User: How can an antibody grip a surface that mixes greasy aromatic rings with charged helices? The target is a bacterial orotate phosphoribosyltransferase.

Target: MKSNELLYELLKINSIKIQIKKPFTWASGWKSPIYFDNRVSLSYPYIRSEIKEHLSNLINKKYKNVDVIAGVATAGIPQSALVADMLKKPLIYVRSKPKSHGMKNMIEGKLEENKKIILIEDLISTGGSSIKAVDALREKSTDILCVISIFSYGFSISERNFEDAKCKSESLFDYDDLISVALDNKFINNDDADSLREWRIDPEKWGEKFT

Starting Fv: VH: QVQLQESGAELVRPGASVKLSCKASGYTFSLAPINWVKQRPGQGLEWIGNILSAFGLINYNQKFKDKATLTVDKSSNTAYIQLSSPTSEDSAVYYCTRTYKYFTYWGQGTTLTVSA VL: DIQLTQSPALMSASPGEKVTMTCSASSSKYPMYWYQQKPRSSPKPWIYLTSNLASGVPARFSGSGSGTSYSLTISSMEAEDAATYYCQQRRIDSTTFGGGTKLELK

Predicted structure:
Amino acid sequence: MKSNELLYELLKINSIKIQIKKPFTWASGWKSPIYFDNRVSLSYPYIRSEIKEHLSNLINKKYKNVDVIAGVATAGIPQSALVADMLKKPLIYVRSKPKSHGMKNMIEGKLEENKKIILIEDLISTGGSSIKAVDALREKSTDILCVISIFSYGFSISERNFEDAKCKSESLFDYDDLISVALDNKFINNDDADSLREWRIDPEKWGEKFT
Amino acid sequence: QVQLQESGAELVRPGASVKLSCKASGYTFSLAPINWVKQRPGQGLEWIGNILSAFGLINYNQKFKDKATLTVDKSSNTAYIQLSSPTSEDSAVYYCTRTYKYFTYWGQGTTLTVSA
Amino acid sequence: DIQLTQSPALMSASPGEKVTMTCSASSSKYPMYWYQQKPRSSPKPWIYLTSNLASGVPARFSGSGSGTSYSLTISSMEAEDAATYYCQQRRIDSTTFGGGTKLELK
């Protein structure tokens, strides 16, 4: 399945939703035309397998020297396990908080020093959860080759955060891919596409028309 | 171009809560964190914390966790820092800063004096 | 926890001298940012991402480093370079400044 076909399937199963006229409200109170829940895709075996294959192919093409696959808990764990099995690589995952007091053991599984790691994430918005996981792994003197996500919004704050961390990130799909696929398959029209582009630039101003 | 306009100098009695403001204009306010930095006379820069309002994210330096409260009024693009129970140790210049890409824009600073 | 140690805390240089100041990170390998501050003024961005000069910064300035050791260098001191210089590193949920290096004109 081609990348644009896979992204279209995610729209069809409501793993990604676009609602411009009645936008979603984030916990912060912000209005968003996008809702992302890739956990929905786990219940669709063919789509789940296509995601696994796209992630695995990206790793084989660009990061063949990987030693360990790591998942960011919790949403990143299922696909990281599938990818690790397909690539015949060890799997670990990184908790959002330490298992016990002392902030030291965020890593589940066995990890040796000096290993090359690909970290799999579900979604990148600010990059915060991914970079915290990177910091935890780096305490073991490991080399994080890349953080690979299924989807990224492409916010400038995320780009700066990854640069500040000296950490590469890549995604199967980004916000521009989403707009293009949604437009080509008539989920949205050109005015909708312009509205979506405005949201990423200034979500607060975009949201003012709904308050 | 990003501009940060801070409130004017304040003179307060010990224990009297104080709230300093920082009004932002220019690029997107909500997608850039607003930081607060303290500088006592003749001393270096201390980071107090930041707020990224679009994502509901607030971070504090542990030293200031019980001293400072950061808020944002989205309608006026104004960030606030409230200092609880001020003492002479809180007498300083307070800067707000905003980072856009690699550049950090600094407000002019607000001088807070806590009288004896 | 990020700790940044700047050295020296105070230094003097005559016009034309080469100046080098350092900033050591305790446990981080993040890029370094540098700021110049003159009396009664806000800090100004000076160097970003370890080695890039901010807009308007004279070419006599340079930044270098990797891992835990970073430096700011002035190839030939000028009177206007007298200031206090601060290093900074950013983490996703925190920011730390060094203690500063005050550079005086001799």

Expert: It must cover nonpolar groups without stranding charges away from water. Every structure and outcome here is computed, and none is measured. Numbering runs sequentially along each chain; H: and L: mark the antibody's heavy and light chains, and target residues have no prefix. The parent is the best design so far.

User: H:Phe55 packs against Trp26, Thr126 and Phe155, and L:Tyr33 hydrogen-bonds to Asp164. Is the variant with H:Phe55Ser and L:Tyr33His a poorer binder than the parent?

Expert: Yes, it is predicted to be poorer, with no reliable pose. Both side chains shrink, so either could lose its reach.

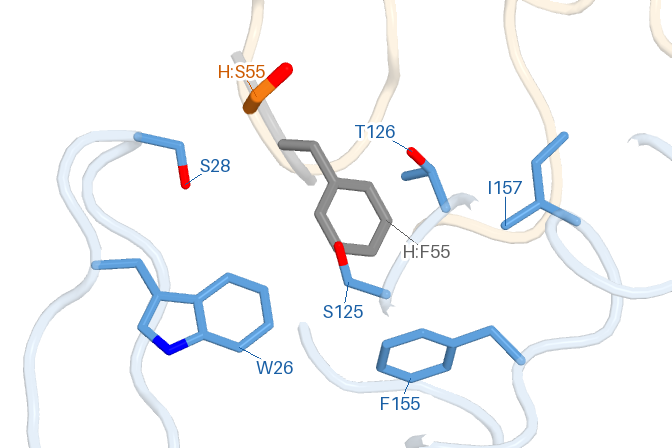
H:Phe55Ser overlaid on the parent's pose near Trp26 and Phe155, with the old side chain gray, the new orange and target residues blue. The close-ups each come from a single predicted structure, whose polar contacts are dashed; a bond that most other predictions lack is treated as absent in the text.

User: L:Ile92 touches Gly128, Ile131, Lys132 and Asn161. Does L:Ile92Lys, together with H:Phe55Leu, make the antibody less effective?

Expert: Yes, less effective in the prediction, and its placement is uncertain. A positive charge beside Lys132 may be unwelcome, though the substitutions are not separated.

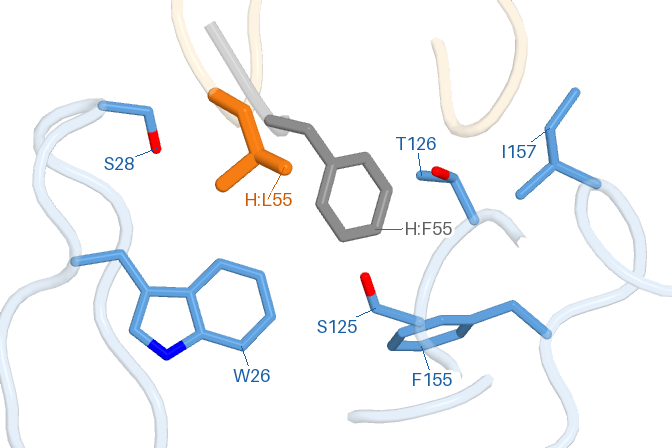
H:Phe55Leu overlaid on the parent's pose near Trp26, Thr126 and Phe155.

User: H:Leu31 rests on Pro203. Tell me what H:Leu31Ile does to affinity.

Expert: It lowers predicted affinity, and no dependable pose emerges. Branching closer to the backbone may fit poorly here.

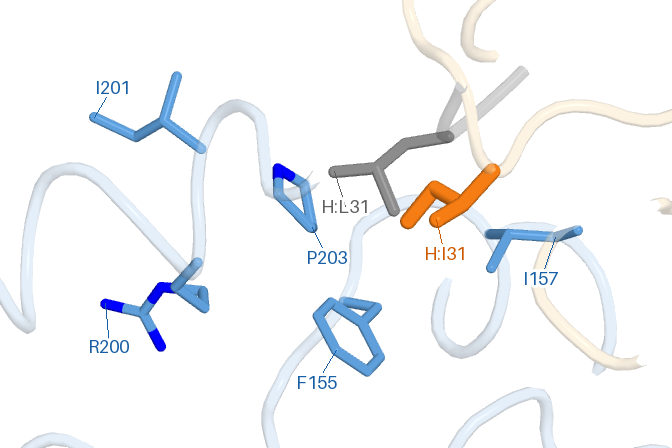
H:Leu31Ile near Phe155 and Pro203.

User: L:Leu49 grazes Asp164. Does L:Leu49Val, combined with H:Leu31Ile, leave binding intact?

Expert: No, modelled binding suffers, again without a clear pose. The isoleucine is a setback alone, so this says little about valine.

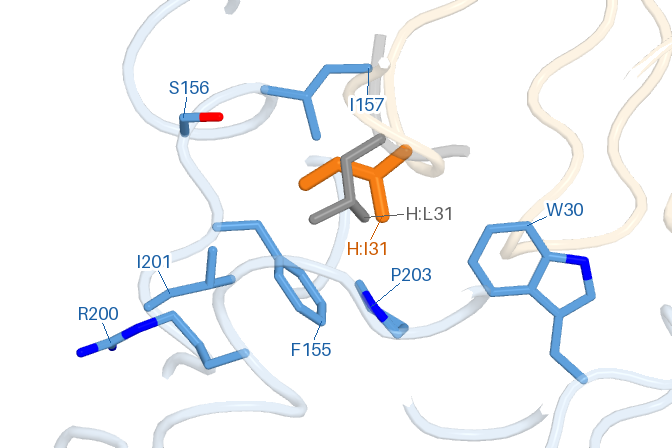
H:Leu31Ile amid Trp30, Phe155 and Pro203.

User: H:Ala54 touches Trp30, and its backbone hydrogen-bonds to Ser28. Is a variant with H:Ala54Phe and H:Leu31Met a poorer binder?

Expert: No, it is predicted to bind better and becomes the parent. H:Phe54 keeps the backbone bond and packs against Trp26, Trp30 and Pro203, while H:Met31 stays on Pro203. The ring plausibly covers surface that alanine cannot reach, but the pair shares the credit.

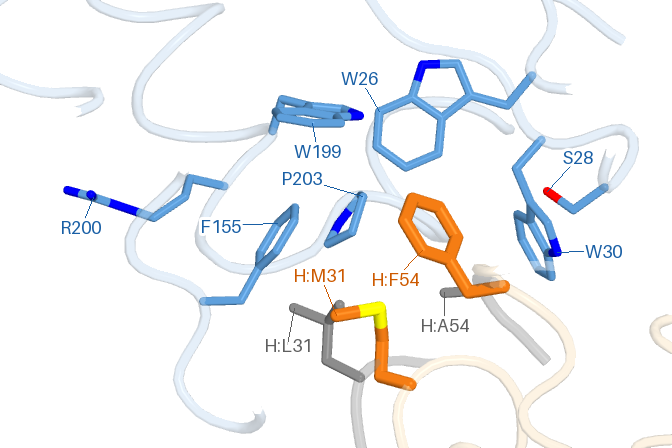
H:Ala54Phe and H:Leu31Met near Trp26, Trp30 and Pro203.

User: H:Pro33 brushes Ile157, and H:Ser53 lightly touches Ser28 and Trp30. Do H:Pro33Lys and H:Ser53Asp make binding less effective?

Expert: Yes, far less effective by prediction, with no trustworthy pose. Placing charges against largely nonpolar neighbours probably costs too much hydration.

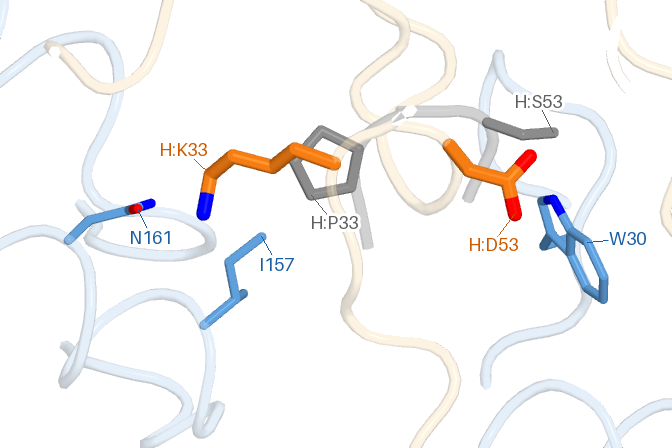
H:Ser53Asp and H:Pro33Lys overlaid on the parent's pose near Trp30 and Ile157.

User: H:Phe55 now contacts Trp26, Ser125, Thr126, Phe155 and Ile157. What does H:Phe55Pro do to affinity?

Expert: Predicted affinity falls sharply. Proline touches only Thr126, and H:Phe54 loses its backbone bond to Ser28. Proline likely distorts the loop as well as giving up packing.

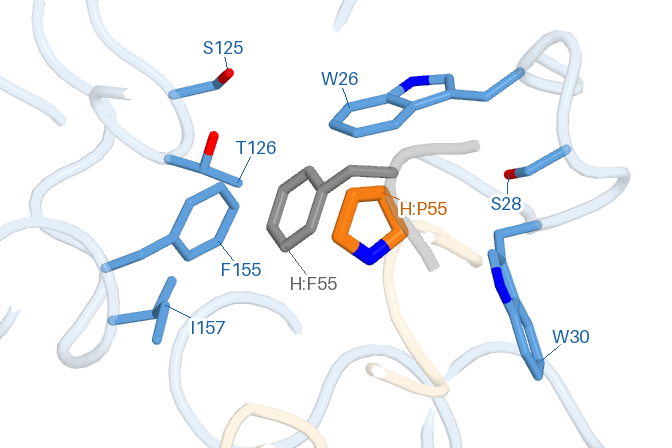
H:Phe55Pro near Trp26, Thr126 and Phe155.

User: H:Phe54 lies against Trp26, Trp30 and Pro203. Does H:Phe54Arg leave binding intact?

Expert: No, computed binding is badly impaired and the pose is unresolved. Arginine can stack on tryptophan, but this patch appears to prefer an uncharged ring.

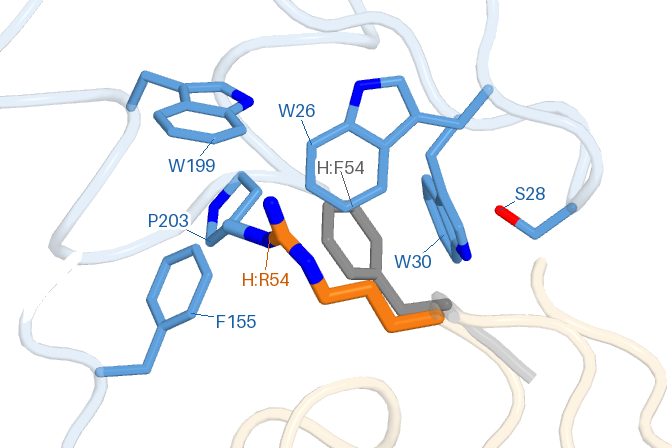
H:Phe54Arg near Trp26, Trp30 and Pro203.

User: L:Pro31 packs against Asp164 and Lys166. Is the L:Pro31Asn variant a poorer binder?

Expert: No, it is predicted to be far better and is the new parent. Asparagine hydrogen-bonds to the Glu163 backbone, forms a backbone-to-backbone bond with Asp164 and still touches Lys166. Proline has no backbone NH or polar side chain, so these new bonds likely explain the gain, despite L:Tyr30 losing its bond to Asp135.

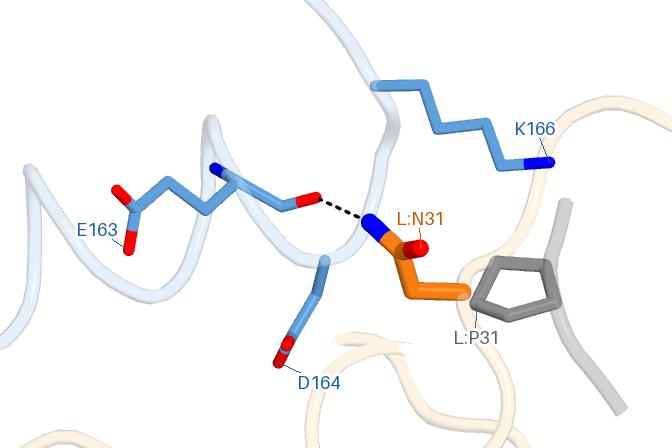
L:Pro31Asn beside Glu163, Asp164 and Lys166.

User: H:Met31 now touches Phe155 and Pro203, and H:Pro33 packs on Ile157. Do H:Met31Leu and H:Pro33Ile make the antibody less effective?

Expert: No, it is expected to be about equally effective, so the parent stays. Both replacements keep the same partners, suggesting that similar nonpolar side chains serve here.

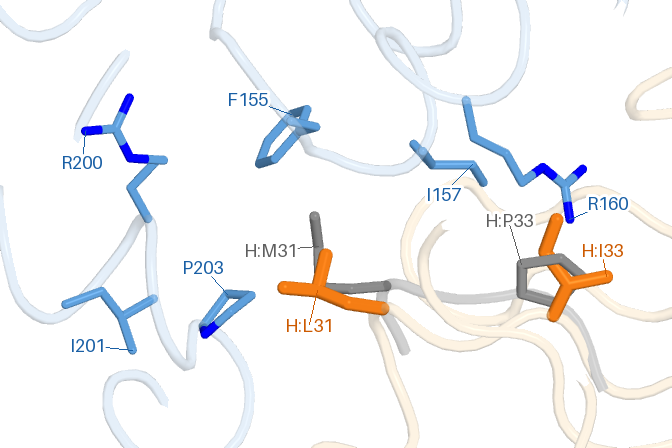
H:Met31Leu and H:Pro33Ile near Phe155, Ile157 and Pro203.

User: L:Lys29 lies against Arg138, while L:Tyr30 skims Asp135, Asp164 and Lys166. What do L:Lys29Leu and L:Tyr30His do to affinity?

Expert: They lower it in the model. Leucine finds no lasting contact. Histidine hydrogen-bonds to Arg138 and touches Lys166, but L:Asn31 loses its backbone bond to Asp164 and its Lys166 contact, which may outweigh that gain.

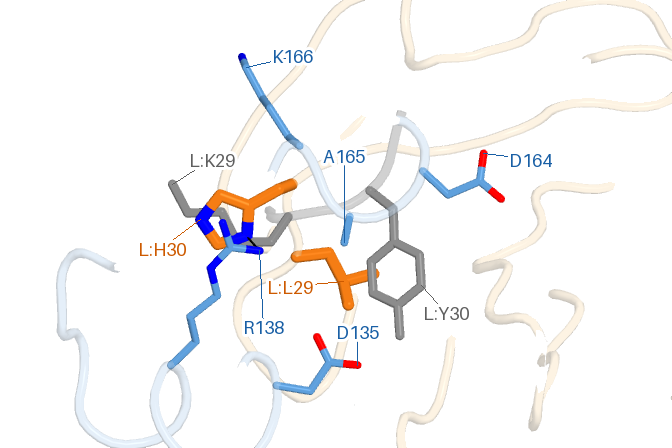
L:Tyr30His and L:Lys29Leu near Asp135, Arg138 and Lys166.

User: H:Tyr102 packs against Glu163 and hydrogen-bonds to it, and H:Pro33 still sits on Ile157. Do H:Tyr102His and H:Pro33Val leave binding intact?

Expert: Yes, and predicted binding improves, so both are carried forward. Histidine only brushes Glu163, and valine only grazes Ile157 and Arg160, so their own contacts do not explain it. L:Tyr30 regains its bond to Asp135, perhaps through a shift in the overall fit.

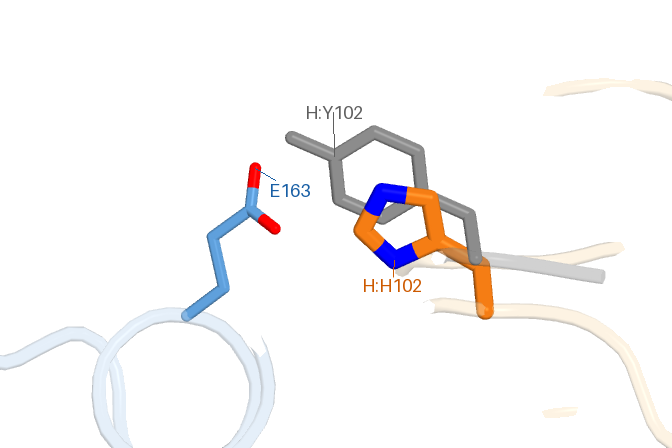
H:Tyr102His beside Glu163.

User: H:Phe55 covers Trp26, Thr126, Phe155 and Ile157, and L:Ile92 touches Gly128, Ile131 and Asn161. Is the variant with H:Phe55Leu and L:Ile92Gln a poorer binder?

Expert: No, it is predicted to be roughly equivalent, and the parent stays. Leucine retains only Thr126, while glutamine hydrogen-bonds to Thr126 and Asn161. Those bonds may offset the lost packing, so the ring is not indispensable in this setting.

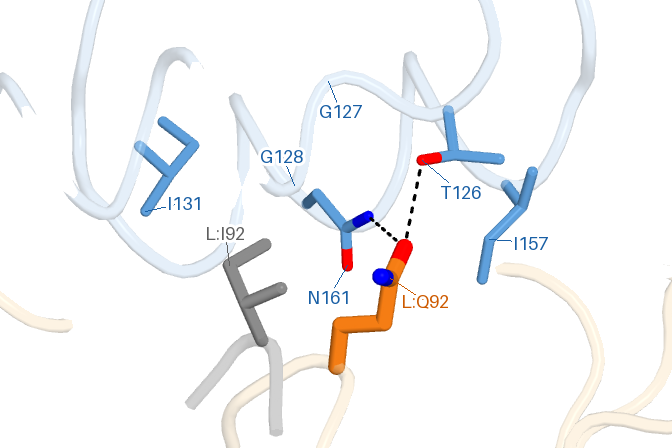
L:Ile92Gln near Thr126, Ile131 and Asn161.

User: L:Asn31 bonds to the backbones of Glu163 and Asp164. Does L:Asn31Tyr make binding less effective?

Expert: Yes, less effective as modelled, so asparagine stays. Tyrosine keeps the Asp164 backbone bond and packs against Glu163, Asp164 and Lys166, but loses the bond to Glu163. A short amide seems to suit this spot better than bulk.

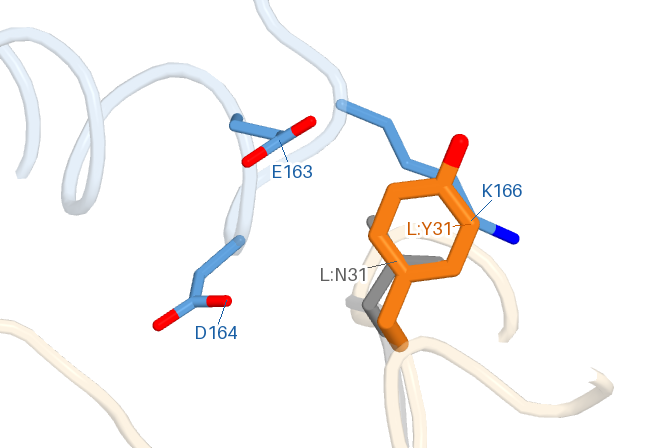
L:Asn31Tyr beside Glu163, Asp164 and Lys166.

User: Which design is best overall?

Expert: The one carrying H:Leu31Met, H:Pro33Val, H:Ala54Phe, H:Tyr102His and L:Pro31Asn. It is predicted to bind far better than the start, with a confidently modelled interface.

Final Fv: VH: QVQLQESGAELVRPGASVKLSCKASGYTFSMAVINWVKQRPGQGLEWIGNILSFFGLINYNQKFKDKATLTVDKSSNTAYIQLSSPTSEDSAVYYCTRTYKHFTYWGQGTTLTVSA VL: DIQLTQSPALMSASPGEKVTMTCSASSSKYNMYWYQQKPRSSPKPWIYLTSNLASGVPARFSGSGSGTSYSLTISSMEAEDAATYYCQQRRIDSTTFGGGTKLELK

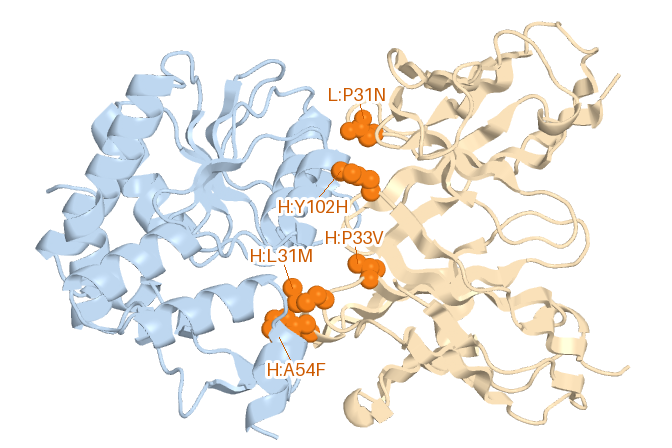
The final complex, with the target pale blue, the antibody pale orange and side chains that differ from the start as orange spheres.

User: What does this target want from a binder?

Expert: The predictions favor nonpolar cover for the patch around Trp26, Trp30, Phe155 and Pro203: an aromatic ring at H:54, phenylalanine at H:55 (or leucine alongside L:Gln92), and methionine or leucine at H:31. Near Ile157, they favor a modest nonpolar residue at H:33.

On the charged side, they favor asparagine at L:31, bonding to the backbone of Glu163 and Asp164. The best model also pairs L:Tyr30 with Asp135, L:Tyr33 and L:Arg90 with Asp164, and L:Asp93 with Lys132, though none of these is varied alone.

They disfavor arginine at H:54, proline at H:55, isoleucine at H:31, and proline or tyrosine at L:31. New charges at H:33, H:53 and L:92 also look risky, although that evidence comes only from paired substitutions.